Changes to a nanobody against a Hyphomicrobiales DUF1834 family protein

Target sequence: MSHNIIISDELFSRLQARAVPLVDTIESVITRILDGDTGDKIDSTPEGYRLFDPASPPNLGHTSVLSATVDGQLLKSADTFWNSIIVAMIRVLAARGMSAKDIDATLPSNSAVGQKSGNGYKFIKEAGVSIQGLDANNAWRTIFLLSTVANISVDVKFKWQNKEGAQMPGVIGAFIIPPEQRKVA

Starting nanobody sequence: EVQLVESGGGLVQAGGSLRLSCAASGFTFRYFAMGWYRQAPGKQRVVVASIVADEYIRYSNSVKGRFTISRDNAKNTVYLQMNSLKPEDTAVYYCAKRAIRNWFSGAEDADYWGQGTQVTVSS

A model of the two together, with the target as the first chain:
């Protein structure tokens, strides 16, 4: 039994862009997309999530962090925020022996050496720097940059709220950045 | 001790090309923004290109399309490929270590400069 549907030219073009010429039909593209999308089917599996490309992230507006592991360390449930991941990465840099001055110099956002209060600044005692909070999109770009330049692994699960403007309401997504393989000198 | 050593400067005719190199030591090279600055006679030192990781690259309008910055983290080296050189490109060129936020804000400050290499472009 088959059904007919009417879709916009714009949506049709997006589906065609994912098709392998002479191999796919529009139905096979839709089937492949749905087979890869676990958002509607995760109500019974606590570990169901959609894996996103860390280098090409979706719009993270209206998301919240469900869990995060930084450099192999799971963050406490009280620290499941996009900005807390940045704090954890800064602590990793400090534990590697980087000075507060050098840590401050690696950050793309507003930061300061030493304690700074007000205007959304948080002091990171272990690192000797204060950082200003970022929105989710800019926070992820900072996390990805630090992961890249400093070789810090990251595993984060997050969820879009059921809210107007969220890219994928109710969907659970993940970014997983493993440690880089070392080149033999 | 941070050290930045530029090389590859020289005399070249207008329309020619040069490739500058900067060997860096005394810091973990991959963690930091790098840039090329130039100072023409009687002028202020200005940034002409900067790079954070291998993704975030910025050029001044006067060199965009002609100059290419790149880096090799394995060799702790940053490069400036200069093509279609003009007499107004004549300057001392400096390699610099920069704070990453200066790239994002557009600020021209750098933490350290090398001693520079002379580029002279004749008519």
């Amino acid at each position: 039994m088959s059904h007919n549907i009417i879709i916009s030219d714009e949506l049709f073009s997006r589906l065609q862009a994912r098709a392998v010429p002479l191999v796919d039909t529009i139905e096979s593209v839709i089937t492949r997309i749905l087979d890869g999308d676990t958002g509607d089917k995760i109500d019974s599996t606590p570990e169901g999530y959609r894996l996103f490309d860390p280098a090409s992230p979706p719009n993270l507006g209206h998301t919240s962090v469900l869990s995060a592991t930084v450099d192999g360390q799971l963050l406490k449930s009280a620290d499941t925020f996009w900005n807390s991941i940045i704090v954890a990465m800064i602590r990793v840099l400090a534990a590697r022996g980087m000075s507060a001055k050098d840590i401050d110099a690696t950050l793309p956002s507003n930061s300061a050496v030493g304690q700074k209060s007000g205007n959304g600044y948080k002091f990171i005692k272990e690192a000797g720097v204060s950082i200003q909070g970022l929105d989710a999109n800019n926070a992820w770009r900072t996390i990805f940059l630090l992961s890249t330049v400093a070789n810090i692994s990251v595993d984060v699960k997050f969820k879009w709220q059921n809210k107007e403007g969220a890219q994928m309401p109710g969907v659970i997504g993940a970014f997983i950045i493993p440690p880089e393989q070392r080149k033999v000198a | 001790e941070v050290q930045l050593v530029e090389s590859g400067g020289g005399l070249v005719q207008a329309g020619g090309s040069l490739r500058l190199s900067c060997a860096a030591s005394g810091f973990t090279f991959r963690y930091f923004a790098m840039g090329w600055y130039r100072q023409a006679p009687g002028k202020q030192r200005v940034v002409v290109a900067s790079i954070v990781a291998d993704e975030y690259i910025r050029y001044s309008n006067s060199v965009k399309g002609r100059f290419t910055i790149s880096r090799d983290n394995a060799k702790n080296t940053v490069y400036l490929q200069m093509n279609s050189l003009k007499p107004e490109d004549t300057a001392v060129y400096y390699c610099a270590k920069r704070a990453i936020r200066n790239w994002f804000s557009g600020a021209e400050d750098a933490d350290y400069w090398g001693q520079g290499t002379q580029v002279t472009v004749s008519s």

The site comprised two helical stretches of the target, around A105 and V149, and neighbouring loops. The binder's CDR1 spanned both helices, CDR2 touched target L145, and CDR3 ran along target D102 to P108. Numbering is sequential along each chain and follows no antibody scheme. All structures and binding effects here were computed, not measured. Each mutant was built on and compared with the best design so far, the parent.

With R30Y and F104D in place, the target was predicted to be engaged less well than by the parent. Binder R30 had formed a salt bridge with target E180 and a hydrogen bond to the V149 backbone, while binder F104 had rested on target P108. The mutant could not be placed reliably, and either loss might have been responsible.

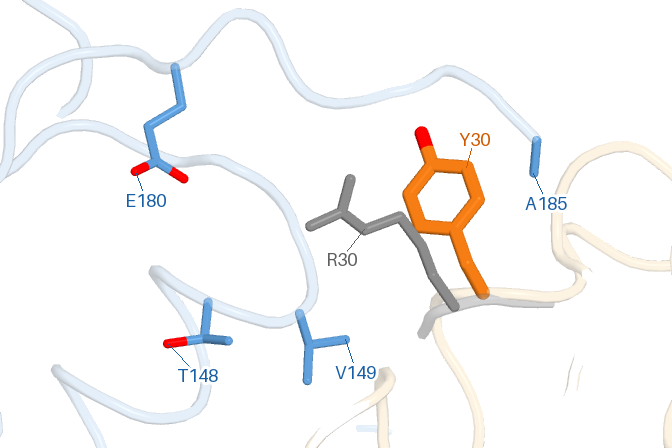
R30Y beside target T148, V149 and E180, with the old side chain gray, the new one orange and target residues blue. Throughout, dashed lines are the polar contacts of just the one model drawn; a bond that most other predictions lack is treated as absent in the text.

The predicted effect of Y31I with F32M was about neutral, so the parent stayed. Binder I31 gave up the tyrosine's hydrogen bond to target R96 but still met M98 and V149. Binder M32 stayed against target D102 and exchanged A105 for T106. Other hydrophobic side chains could apparently substitute for the two rings.

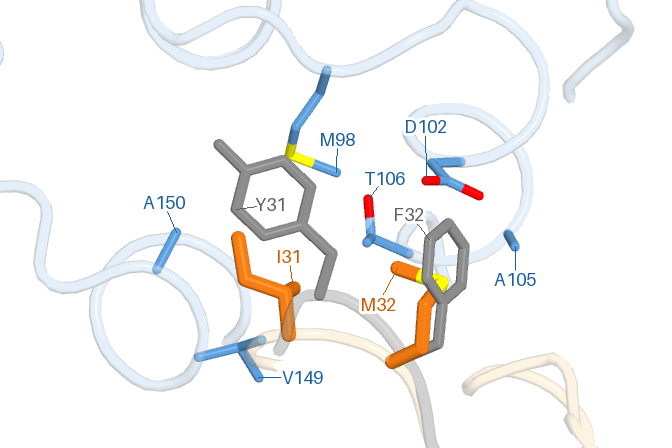
Y31I and F32M near target M98, D102, T106 and V149, with the old binder laid onto the new pose.

The A53M, F104Y mutant showed poorer predicted binding. Binder A53 had only grazed target V149, and binder F104 had lain against target P108. Both changes added bulk, but no dependable pose emerged to show whether either caused crowding.

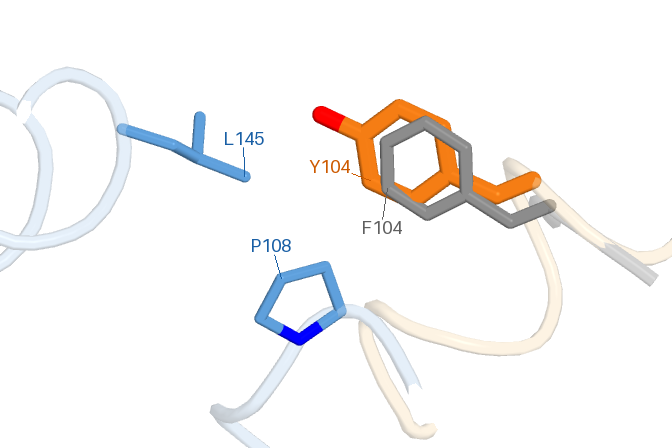
F104Y beside target P108 and L145.

The binder bearing F32D underperformed the parent in the prediction. Its phenylalanine had packed against target D102 and A105. The mutant's position was uncertain, but aspartate would plausibly both sacrifice that packing and bring two negative charges together.

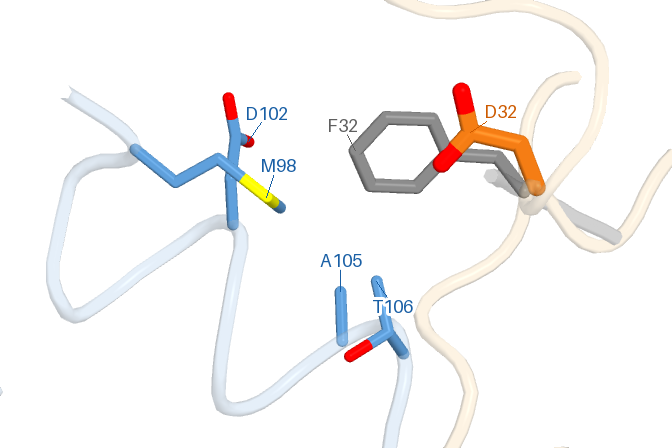
F32D laid onto the parent's pose, near target M98, D102, A105 and T106.

R30K with Y31R was modelled as a likely looser binder. No convincing complex emerged. Lysine kept the charge that had paired with target E180 but offered fewer hydrogen-bond donors, and arginine may have been too polar for the tyrosine's place against target M98, V149 and A150.

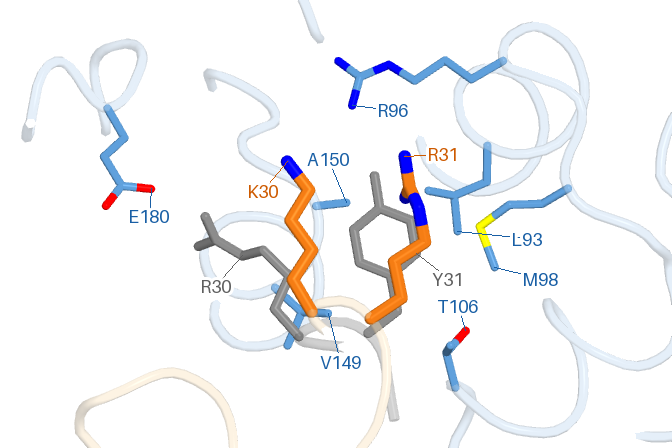
R30K and Y31R among target R96, M98, V149 and E180.

With R30N and Y31H, predicted engagement was also worse than the parent's. Asparagine could not supply the salt bridge to target E180, and histidine offered a smaller, more polar ring to target M98 and V149. Without a trustworthy pose, both explanations remained inferences.

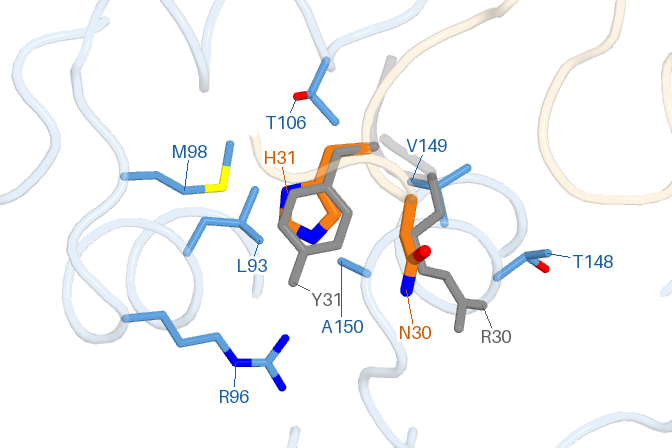
R30N and Y31H near target R96, M98, T148 and V149.

The computed effect of D54P on binding was strongly positive, and this mutant became the parent. Neither residue at this CDR2 position made a steady target contact. Nearby, however, binder E55 and Y56 gained packing against target F144, and binder R101 gained a backbone hydrogen bond with target A105. Meanwhile binder Y31, F32 and K97 lost their respective contacts with target R96, A105 and D102. Proline may have stiffened the loop in a useful shape, though the contacts alone did not explain so large a gain.

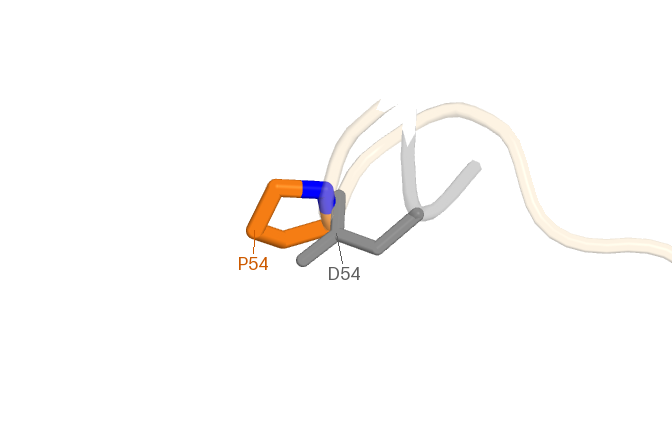
D54P, with no target residue close enough to draw.

The I100L, R101T mutant showed far poorer predicted binding. In the parent, both residues had hydrogen-bonded through their backbones to target A105. The isoleucine had also packed against target T106 and V149, while the arginine had formed a salt bridge with target D104 and a hydrogen bond to S111. The mutant had no reliable pose. Losing the charge was a plausible cause, although leucine's different branching could also have mattered.

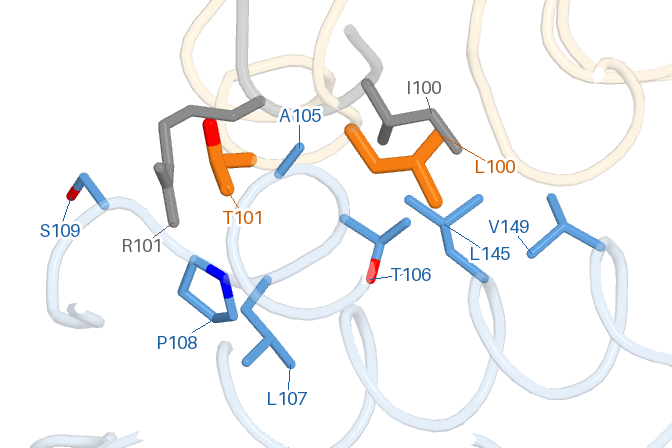
I100L and R101T beside target A105, T106, P108 and V149.

The binder bearing A99S and I100T was predicted to outperform the parent and replaced it. Binder S99 sat more fully against target A105 than alanine had. Binder T100 kept the main-chain bond and traded the isoleucine's packing for hydrogen bonds to the backbone of target A105 and T106. Binder F104 also reached target R141. Threonine, branched like isoleucine but carrying a hydroxyl, seemed suited to this exposed backbone, though neither change was tested alone.

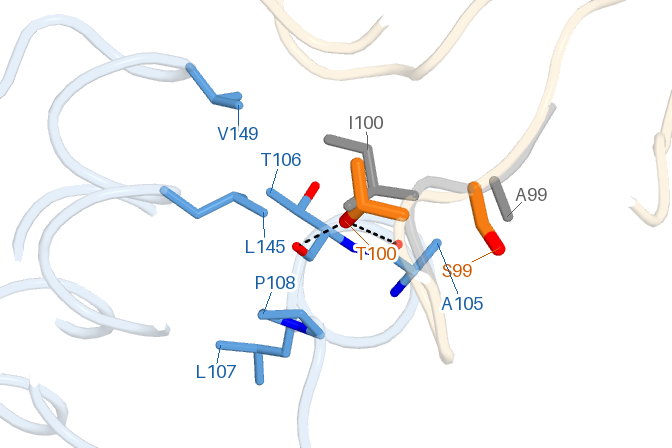
A99S and I100T near target A105, T106, P108 and L145.

E55G with R101K was modelled as a likely tighter binder, and both changes were carried forward. Glycine gave up the contact with target F144, as did binder Y56. Lysine preserved the salt bridge to target D104, packed against it, and bonded to the S111 backbone. Among other shifts, binder Y31 and N102 gained backbone hydrogen bonds with target T106 and P108, respectively. The loops may have settled more favourably, but the credit belonged to the pair.

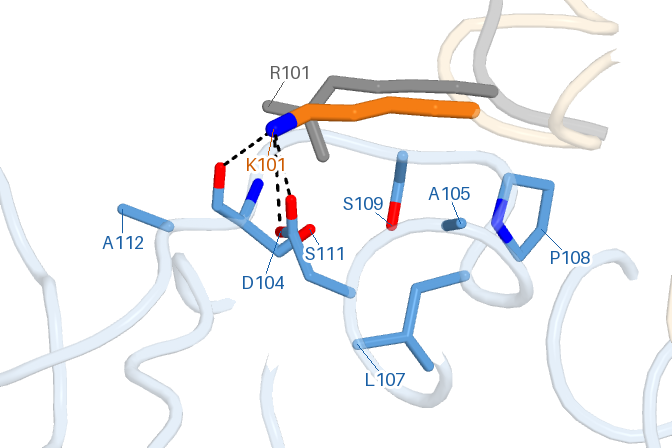
R101K beside target D104, A105 and S111.

With D109N in place, the target was predicted to be engaged about as well as by the parent, which was retained. Neither side chain at this CDR3 position touched the target consistently, which probably explained why removing the charge mattered little.

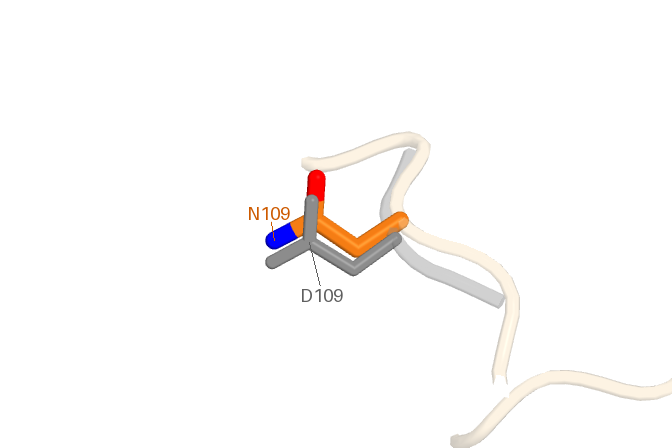
D109N, with no target residue within drawing distance.

The predicted effect of K101F with W103F was strongly negative. Binder W103 had only brushed target P108 and L145, whereas binder K101 had held target D104 and S111. The lost salt bridge was therefore the likelier cause, though there was no credible pose to confirm it.

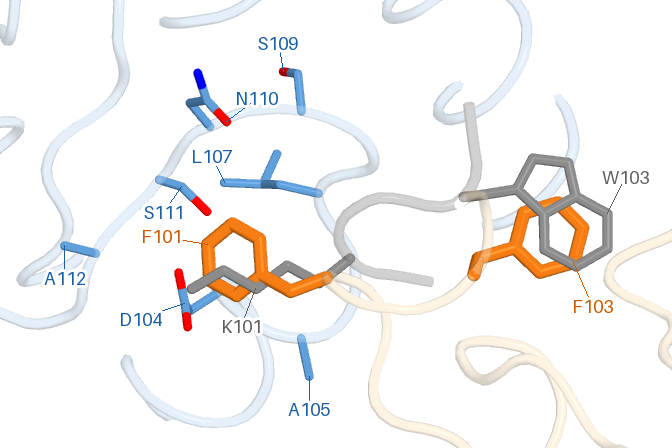
K101F and W103F laid onto the parent's pose, near target D104, L107 and S111.

The F32H, K101Y mutant showed much poorer computed binding. Its placement was likewise unresolved. Another aromatic ring had replaced the positive charge facing target D104, while histidine brought polarity to the packing against target D102 and A105. Either could have hurt.

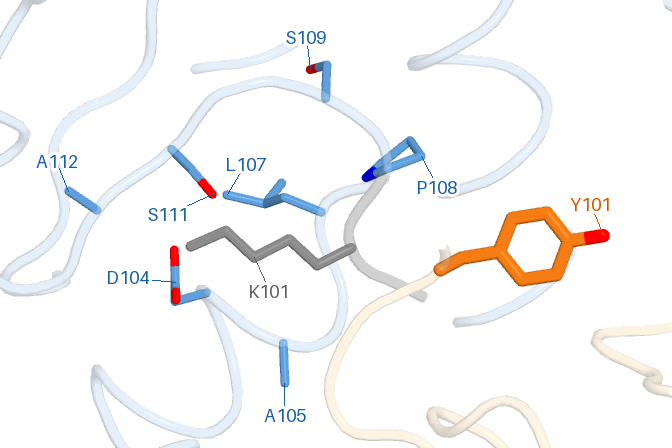
K101Y laid onto the parent's pose, beside target D104, A105 and S111.

The binder bearing N102D and F104L fell far short of the parent in predicted binding. Binder D102 lacked the asparagine's backbone hydrogen bond with target P108. Binder L104 still met target P108 and L145 but no longer reached R141, and binder Y31 lost its backbone bond to target T106. The pair seemed to disturb the fit beyond CDR3 itself.

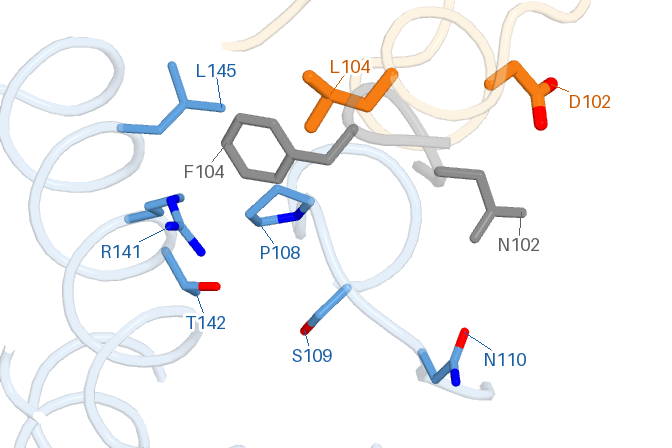
N102D and F104L near target P108, R141 and L145.

R30D with N102Q was modelled as a much looser binder. Binder D30 merely grazed target V149, losing the arginine's salt bridge to E180 and its bonds to the T148 and V149 backbone. Binder Q102 lost the bond with target P108. An acid would be expected to suit the helix-end carbonyls and nearby glutamate poorly, but the two losses could not be separated.

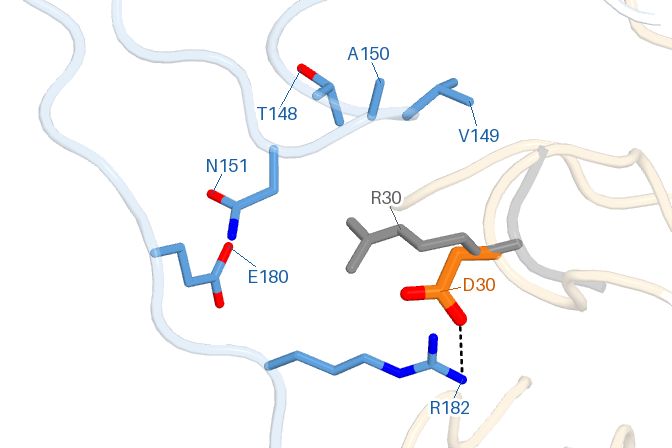
R30D beside target T148, V149 and E180.

With Y31T alone, predicted engagement was far worse than the parent's. In this parent, the tyrosine had hydrogen-bonded to target R96, packed against M98 and A150, and made a backbone bond to T106. Threonine only skimmed target T106 and V149, and neighbouring binder F32 lost its packing too. Since isoleucine had been tolerated alongside F32M in the starting design, hydrophobic bulk may have mattered more than the bond to target R96.

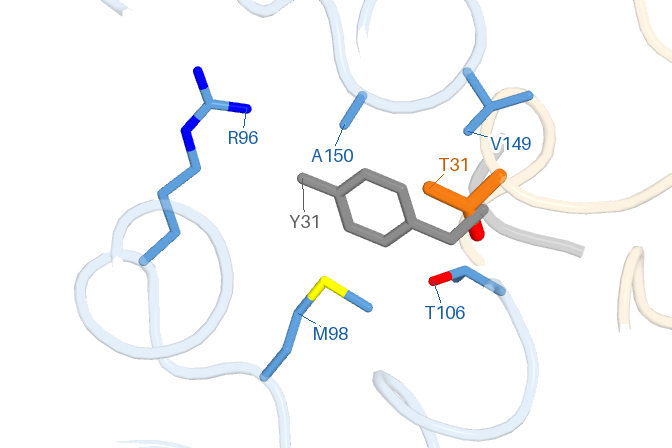
Y31T among target R96, M98, T106, V149 and A150.

The computed effect of F104L alone was strongly negative. Leucine touched the same target residues as phenylalanine, P108, R141 and L145. Elsewhere, binder T100 exchanged packing against target T106 for a hydrogen bond, and binder Y31 and Y56 gained packing. These contacts did not explain the drop, though a broad, flat ring may have fitted the surface better.

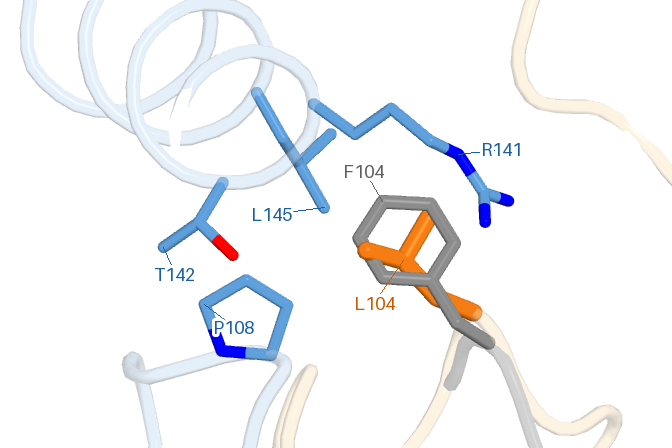
F104L beside target P108, R141, T142 and L145.

The best design overall carried D54P, E55G, A99S, I100T and R101K. It was predicted to bind far better than the starting nanobody, with a confidently modelled interface.

Final sequence: EVQLVESGGGLVQAGGSLRLSCAASGFTFRYFAMGWYRQAPGKQRVVVASIVAPGYIRYSNSVKGRFTISRDNAKNTVYLQMNSLKPEDTAVYYCAKRSTKNWFSGAEDADYWGQGTQVTVSS

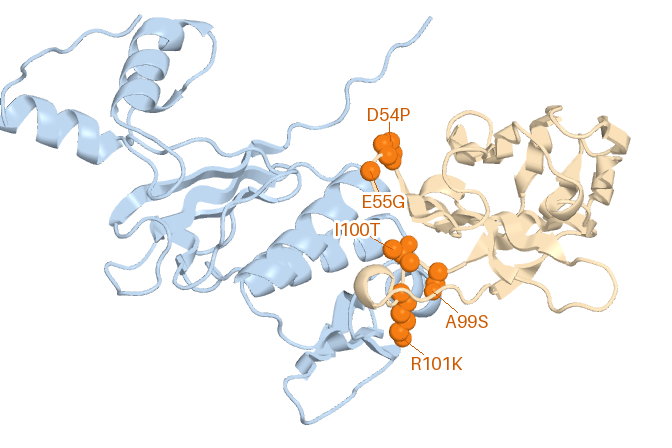
The whole final complex, with the target pale blue, the binder pale orange and side chains that differ from the start as orange spheres.

Against this target, the predictions favoured an interface carried by CDR1 and CDR3. In CDR1, they favoured arginine at binder position 30, facing target E180 and the helix end, and large hydrophobic side chains at 31 and 32, covering the surface around target M98 and A105. In CDR3, they favoured small hydroxyl-bearing residues at 99 and 100 beside target A105, a positive charge at 101 for target D104, asparagine at 102 with its backbone bonded to target P108, and phenylalanine at 104. Proline at binder position 54 helped without steady contact, and glycine at 55 was favoured together with lysine at 101. The predictions argued against acids at binder positions 30 and 32, small or strongly polar residues at 31, uncharged residues at 101, and even a conservative leucine at 104. Of these warnings, only F32D, Y31T and F104L rested on single changes.